Mutating an antibody Fv against sporulation initiation phosphotransferase F

The target was sporulation initiation phosphotransferase F from Planctomycetota, possibly a single domain of the full protein. The site lay toward its C-terminal end, on a helix and the neighbouring strand and loops.

Target sequence: MVLEYPCLLITDDDRDLRETLQEVFQPLGFRTILAANGAEAVEIVRREPVHLALLDLHMPKLSGLEAIRRVKELQSRLPCILMSAALDEDIKEEAKRAQVFSVHAKPISFRDITSVVNDAMWQTYQWS

Starting antibody Fv: VH: QITLKESGPTLVKPTQTLTLTCTVSGFSFSSSYFNWIRQPPGKALEWLGVILTSGILKYNAAFMSRLTITKDNSKNQVVLTMNNMDPVDTATYYCARMSREIGEPPSFYWGQGTLVTVSS VL: DIQMTQSPSSLSASVGDRVTITCKASQDIDIYLAWYQQKPGKAPKLLIYDADKRETGVPDRFSGSGYGTDFTFTISSLQPEDIATYFCQQLYEYPYTFGQGTKLEIK

The predicted pose of the binder on its target:
Amino acid sequence: MVLEYPCLLITDDDRDLRETLQEVFQPLGFRTILAANGAEAVEIVRREPVHLALLDLHMPKLSGLEAIRRVKELQSRLPCILMSAALDEDIKEEAKRAQVFSVHAKPISFRDITSVVNDAMWQTYQWS
Amino acid sequence: QITLKESGPTLVKPTQTLTLTCTVSGFSFSSSYFNWIRQPPGKALEWLGVILTSGILKYNAAFMSRLTITKDNSKNQVVLTMNNMDPVDTATYYCARMSREIGEPPSFYWGQGTLVTVSS
Amino acid sequence: DIQMTQSPSSLSASVGDRVTITCKASQDIDIYLAWYQQKPGKAPKLLIYDADKRETGVPDRFSGSGYGTDFTFTISSLQPEDIATYFCQQLYEYPYTFGQGTKLEIK
Repeated sequence: MVLEYPCLLITDDDRDLRETLQEVFQPLGFRTILAANGAEAVEIVRREPVHLALLDLHMPKLSGLEAIRRVKELQSRLPCILMSAALDEDIKEEAKRAQVFSVHAKPISFRDITSVVNDAMWQTYQWS
Repeated sequence: QITLKESGPTLVKPTQTLTLTCTVSGFSFSSSYFNWIRQPPGKALEWLGVILTSGILKYNAAFMSRLTITKDNSKNQVVLTMNNMDPVDTATYYCARMSREIGEPPSFYWGQGTLVTVSS
Repeated sequence: DIQMTQSPSSLSASVGDRVTITCKASQDIDIYLAWYQQKPGKAPKLLIYDADKRETGVPDRFSGSGYGTDFTFTISSLQPEDIATYFCQQLYEYPYTFGQGTKLEIK
């Protein structure tokens, strides 16, 4: 394996959720970076090597889907996982065009989001 | 040893829906990715899609509007559903396992396959 | 999608001959390539994974090499039981695409 401590970017405007997800993933071997909105997420990807991004769809300033489009311009193979409290077929179709790894309705259990992250890391980097 | 066996109808009429079941034994079902692949007579293999351990589905874009893959962990079964069958869909259909366990080859372990003929 | 171009499409050789089959990927796939043997009416059988690693129980005469876009599969001394179709598969990204196959016959 090439990666020792992959960087997970957690983007959500809910501070408690960002910090809780950080607590879930740091013991699993991730270095975590938190972003409060899509614009912060794009700037982080611009300046740092990010290996996986979790993004909420609905955020102030820049939506999660628009942020994903921009980060994919910077790093086309970056796996992005989109989360939304309101998920419909239009959103699923747009996410697919943006080449997201997967899309999930909120709430999502920590067991389920961990399983999704592990699949994304294995598929992309063969890291576990 | 690990086995995968495809079962379902061998003859389907055009426009009908194909349902194939892959029954899996001899290994940890929950630590595997299950793929469906087909091979038209005399032609190259075509990868159709995969269901991951998380339940995430990935499809070949050419088939995604007609294709559904599900699994039943209690029965160790993976199910392919393919709508609106056409004679060009005549092929041998395989299920294939890809392990996620460290120390196992990251490659396909194939079932025996089942020939599906689409003809009126 | 990553295209896998395999050559030759068919090959005749004598017992004891060295046989070489190639696959070329349309983009860099690192080492993530597998080689399979498929006999008529049978499912494919894994021979080589990660470009150069032999699966358990596969005879030493089968080998693979390559990295990036150019991959080679070799049978060092062809045996009568090696009559089959051989094909490569990339496992770098979805969809996991296949070469069109090489039909190997014994003269």

All structures and binding effects here were computed, and none was measured. Antibody residues are marked HC (heavy chain) or LC (light chain) and numbered sequentially along each chain; residues without a chain label belong to the target.

In the starting model, target Asp119 took hydrogen bonds from HC Tyr33, HC Thr53 and HC Ser54 and formed a salt bridge with HC Arg100. CDR-H2 also covered Phe101 and Val116, CDR-H3 lay against Trp122, and the light chain reached Arg77, Gln123 and Gln126. Each mutant was made from, and compared with, the best design so far, called the baseline.

LC Y32R, in CDR-L1, scored far above the starting design. The arginine lay against target Gln126, as the tyrosine had. The gains appeared elsewhere: HC Thr53 added a backbone hydrogen bond to Asp119, and HC Pro106 settled against Trp122. Exchanging a rigid ring for a flexible side chain may have let the Fv seat more closely. This mutant became the baseline.

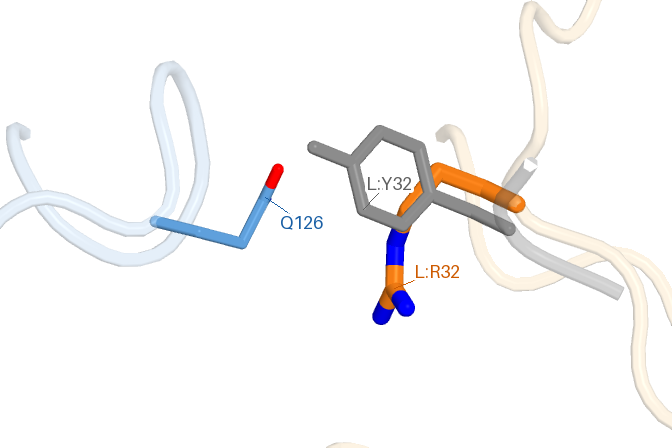
LC Y32R beside target Gln126, with the old side chain in gray, the new one in orange and the target in blue. Dashes in these pictures mark polar contacts in a single prediction; the text counts only contacts that most of the models share.

HC L52F, in CDR-H2, was strongly disfavored by the calculation. The leucine had rested against Asp119, whereas the mutant could not be placed reliably on the target. The larger ring may have been hard to accommodate among the neighbours it had in this baseline, but there were no dependable contacts to check that against.

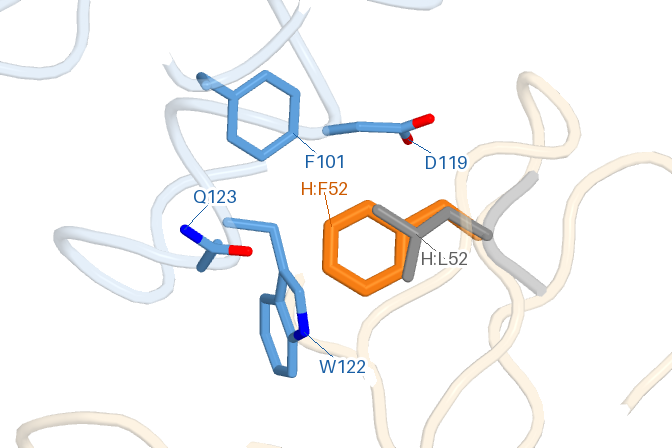
HC L52F with target Phe101, Asp119, Trp122 and Gln123.

With HC Y33N/S99M/I102L and LC Y94W, predicted binding was sharply reduced. HC Tyr33 in CDR-H1 had hydrogen-bonded to Asp119 and leaned on Trp122, and LC Tyr94 in CDR-L3 had lain against Gln123. In CDR-H3, HC Ser99 and HC Ile102 had only grazed Trp122 and Ser128, respectively. No convincing complex emerged. Asparagine lacks the reach and aromatic face of tyrosine, a plausible cost, but any of the four mutations could have contributed.

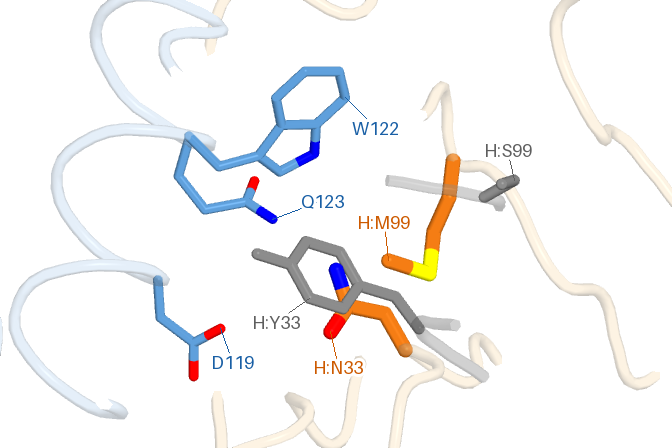
HC Y33N/S99M with target Asp119, Trp122 and Gln123.

HC L52D scored far below the baseline. Its binding geometry was uncertain, but the leucine it replaced had touched Asp119. An aspartate there would trade nonpolar surface for a carboxylate beside the target's own, so charge repulsion was a likely cause.

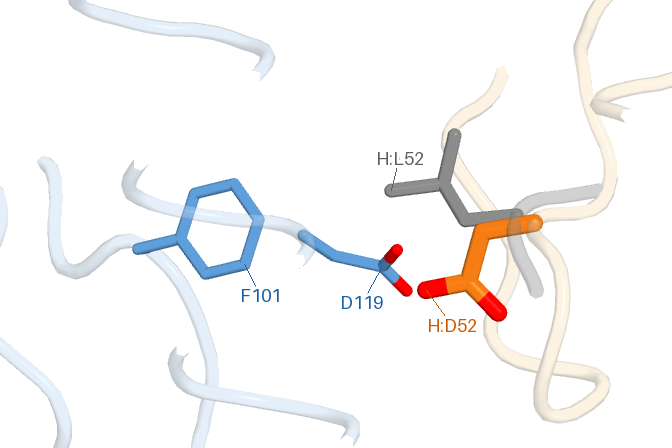
HC L52D superimposed on the baseline pose, with target Phe101 and Asp119.

HC L52R/T53Y/R100G was predicted to diminish binding greatly. All three original residues had engaged Asp119: HC Leu52 by packing, HC Thr53 by hydrogen bonds and HC Arg100 by its salt bridge. That arginine had also lain along Asn118 and Trp122. The mutant had no well-defined placement. Two bulky CDR-H2 side chains may have crowded the helix while glycine loosened CDR-H3, though the effects could not be separated.

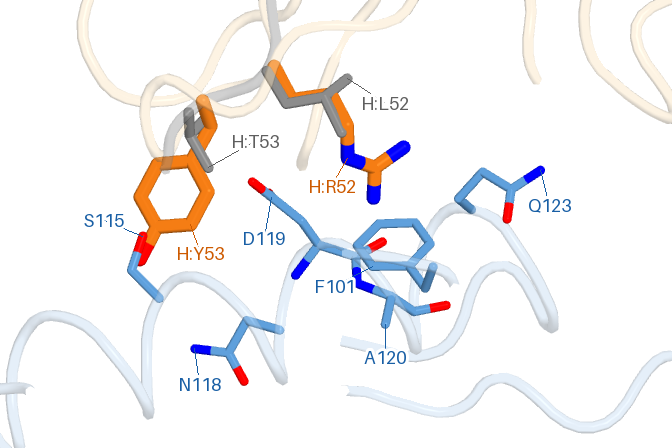
HC L52R/T53Y superimposed on the baseline pose, near target Phe101, Ser115, Asp119 and Gln123.

The modelled interface improved with LC E93D, in CDR-L3. The glutamate had formed a salt bridge with Arg77, which the shorter aspartate gave up, merely brushing Gln123. Meanwhile LC Tyr94 and LC Tyr96 both gained hydrogen bonds to Gln123. Satisfying that amide was apparently worth more than the ion pair, and the mutation was kept.

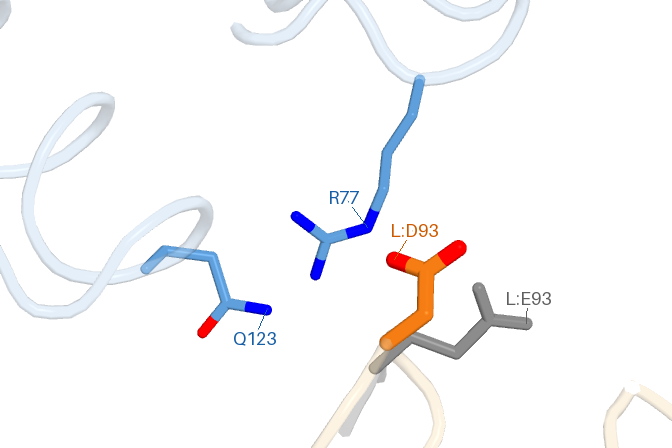
LC E93D with target Arg77 and Gln123.

HC S99W/R100K with LC R32Y/Y94Q was heavily disfavored. In the baseline, HC Arg100 had paired with Asp119 and bonded to the Asn118 backbone, HC Ser99 had skimmed Trp122, LC Arg32 had met Gln126, and LC Tyr94 had bonded to Gln123. The mutant gave no trustworthy arrangement to compare. Undoing the earlier gain at LC position 32 probably hurt, although the other mutations may have added to the loss.

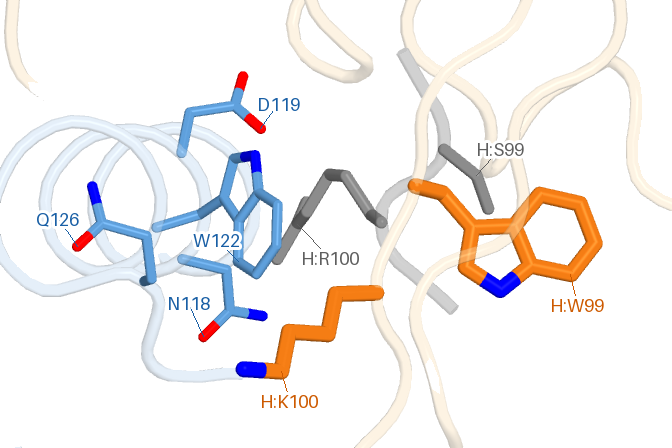
HC S99W/R100K with target Asn118, Asp119, Trp122 and Gln126.

HC L52F/T53S/I56V with LC Y94L was predicted to boost binding. HC Phe52 spread across Phe101, Asp119 and Gln123, where leucine had packed only against Asp119. The other side chains shrank: HC Ser53 lost the threonine's hydrogen bond to Asp119 in this model, HC Val56 released His104 but kept Phe101, Ser102 and Val116, and LC Leu94 touched Gln123 without bonding to it. Elsewhere, HC Lys58 gained a hydrogen bond to the Val100 backbone, while HC Arg100 left Asn118 and bonded through its own backbone to Ser128.

Since HC L52F alone had scored poorly, its effect evidently depended on context. Smaller neighbours may have made room for the ring, though no mutant isolated this. All four mutations entered the baseline.

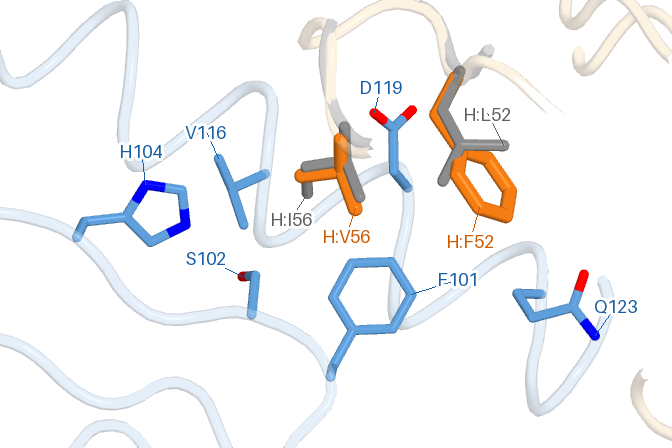
HC L52F/I56V with target Phe101, Ser102, His104, Val116, Asp119 and Gln123.

HC R100P/I102Q with LC E55D scored above that baseline. HC Pro100 preserved the arginine's contact with Trp122 and its backbone hydrogen bond to Ser128. HC Gln102 bonded to the backbone of Ser128, a residue the isoleucine had hardly reached. LC position 55, in CDR-L2, made no persistent contact before or after. Proline may have stiffened CDR-H3 while the amide supplied a polar partner for the target's chain end, but the credit belonged to the set, which was carried forward whole.

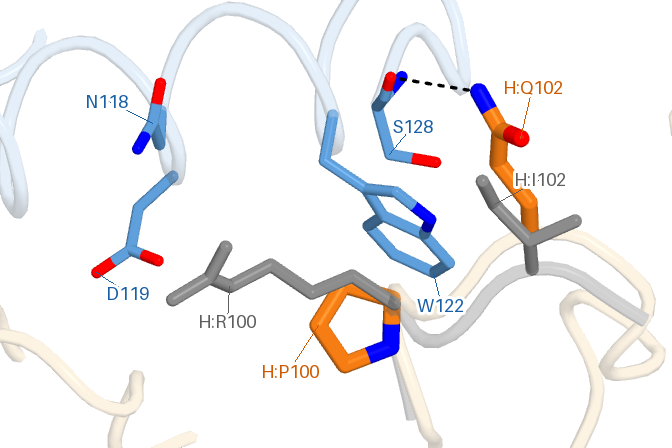
HC R100P/I102Q with target Asn118, Asp119, Trp122 and Ser128.

For HC L57E/K58N/Q102K with LC I31D, predicted binding was essentially unchanged. HC Asn58 lost the lysine's packing against Phe101 and its bonds to the Val100 and Phe101 backbone, and HC Lys102 lost the bond to Ser128. HC position 57 and LC position 31 had no lasting contact in either form. A new backbone hydrogen bond from HC Pro100 to Trp122, and packing of LC Tyr96 against Gln123, may have compensated. The baseline was retained.

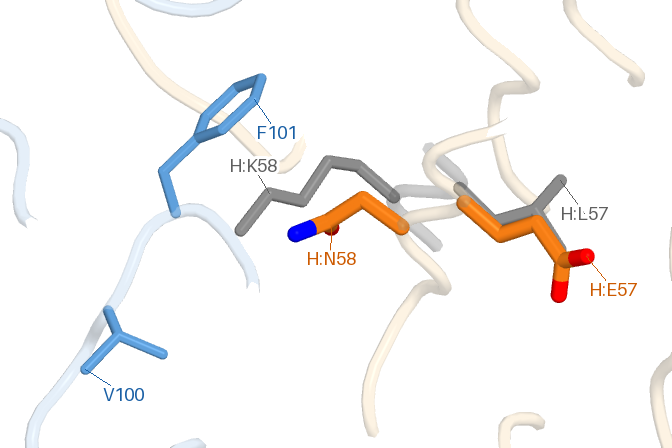
HC L57E/K58N with target Val100 and Phe101.

The modelled interface deteriorated severely with HC S53D. In the current baseline the serine did hydrogen-bond to Asp119, whereas the mutant's position on the target was unresolved. As with HC L52D, the likely problem was an acid facing an acid, here compounded by the loss of a hydroxyl donor.

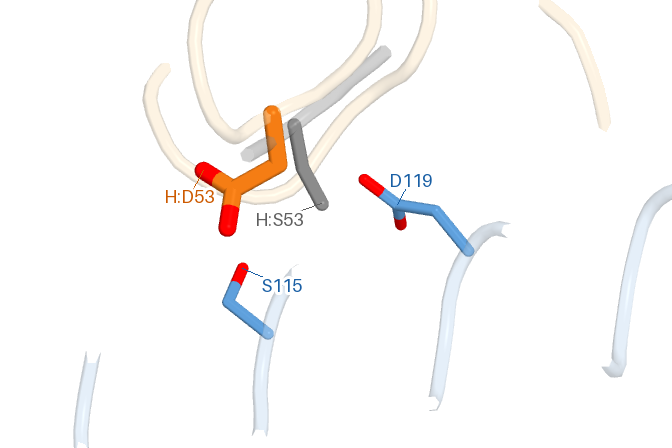
HC S53D superimposed on the baseline pose, with target Ser115 and Asp119.

HC F52L/S53L/P106L scored below the baseline. HC Leu52 kept the phenylalanine's partners, and HC Leu106 in CDR-H3 covered Trp122 and Gln126 as proline had. HC Leu53, lacking a hydroxyl, bonded to Asp119 only through its backbone. HC Pro100 gained a backbone bond to Trp122, but HC Lys58 lost its bond to Val100 and LC Leu94 came away from Gln123. The missing hydroxyl and a small shift in seating could have accounted for the drop, without singling out one mutation.

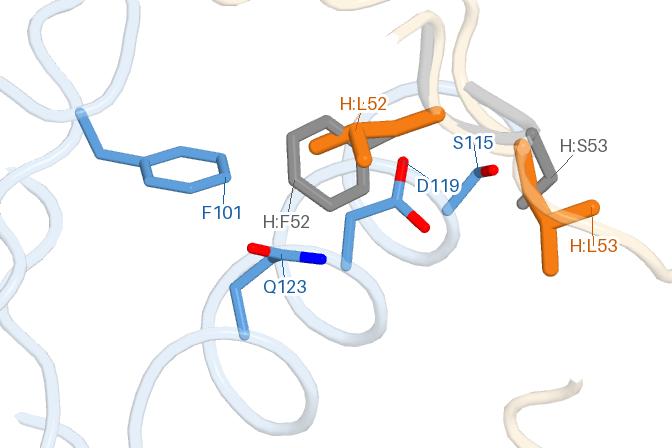
HC F52L/S53L with target Phe101, Ser115, Asp119 and Gln123.

HC Q102K on its own scored about level with the baseline and was not adopted. The glutamine's hydrogen bond to the Ser128 backbone gave way to a glancing contact, suggesting that this bond contributed little.

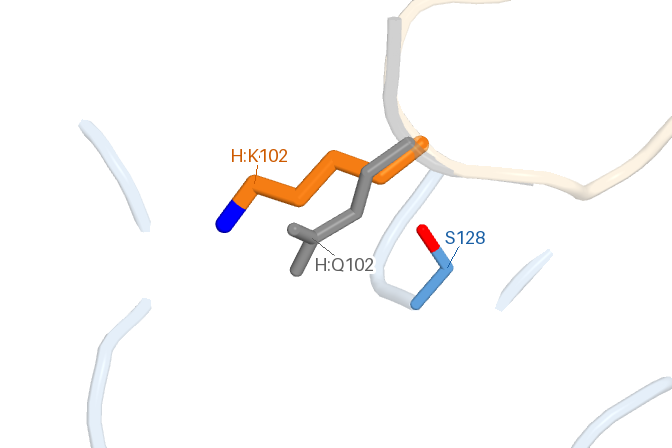
HC Q102K with target Ser128.

LC D55H was neither favored nor disfavored to any clear degree. Neither side chain held a stable contact with the target, consistent with this indifference to charge and shape. The aspartate stayed.

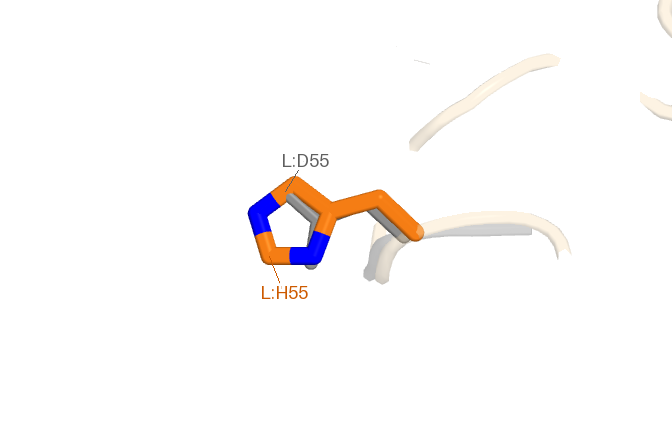
LC D55H, with no target residue near enough to draw.

The best design overall carried HC L52F/T53S/I56V/R100P/I102Q and LC Y32R/E55D/E93D/Y94L. It scored far above the start, and its interface was predicted with confidence.

Final sequence: VH: QITLKESGPTLVKPTQTLTLTCTVSGFSFSSSYFNWIRQPPGKALEWLGVIFSSGVLKYNAAFMSRLTITKDNSKNQVVLTMNNMDPVDTATYYCARMSPEQGEPPSFYWGQGTLVTVSS VL: DIQMTQSPSSLSASVGDRVTITCKASQDIDIRLAWYQQKPGKAPKLLIYDADKRDTGVPDRFSGSGYGTDFTFTISSLQPEDIATYFCQQLYDLPYTFGQGTKLEIK

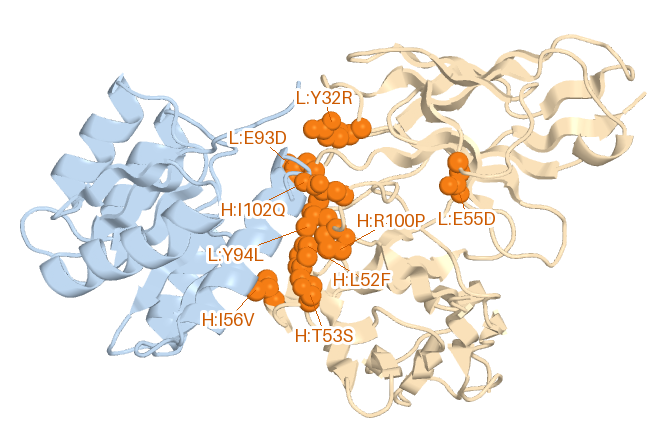
The final complex, with the target in pale blue, the Fv in pale orange and side chains that differ from the start as orange spheres.

Taken together, the predictions favored surrounding target Asp119 with hydroxyl donors, supplied by HC Tyr33, HC Ser53 and HC Ser54; the initial salt bridge to it was dispensable. They favored nonpolar cover on either side, with HC Phe52 and HC Val56 over Phe101, and HC Tyr33, HC Met98, HC Pro100 and HC Pro106 around Trp122. On the light chain, arginine at position 32 beside Gln126 gave the clearest single gain, and aspartate was preferred to glutamate at position 93. LC Tyr92 held Arg77, while LC Leu94 and LC Tyr96 offered Gln123 packing and a hydrogen bond, respectively. HC position 102 tolerated lysine, and LC position 55 histidine.

The predictions argued most clearly against acids at HC positions 52 and 53, next to Asp119. Mutants that put a large residue at HC position 53 or replaced HC Tyr33 also scored poorly, though always alongside other changes. Phenylalanine at HC position 52 was favored only in a combination that included smaller side chains nearby.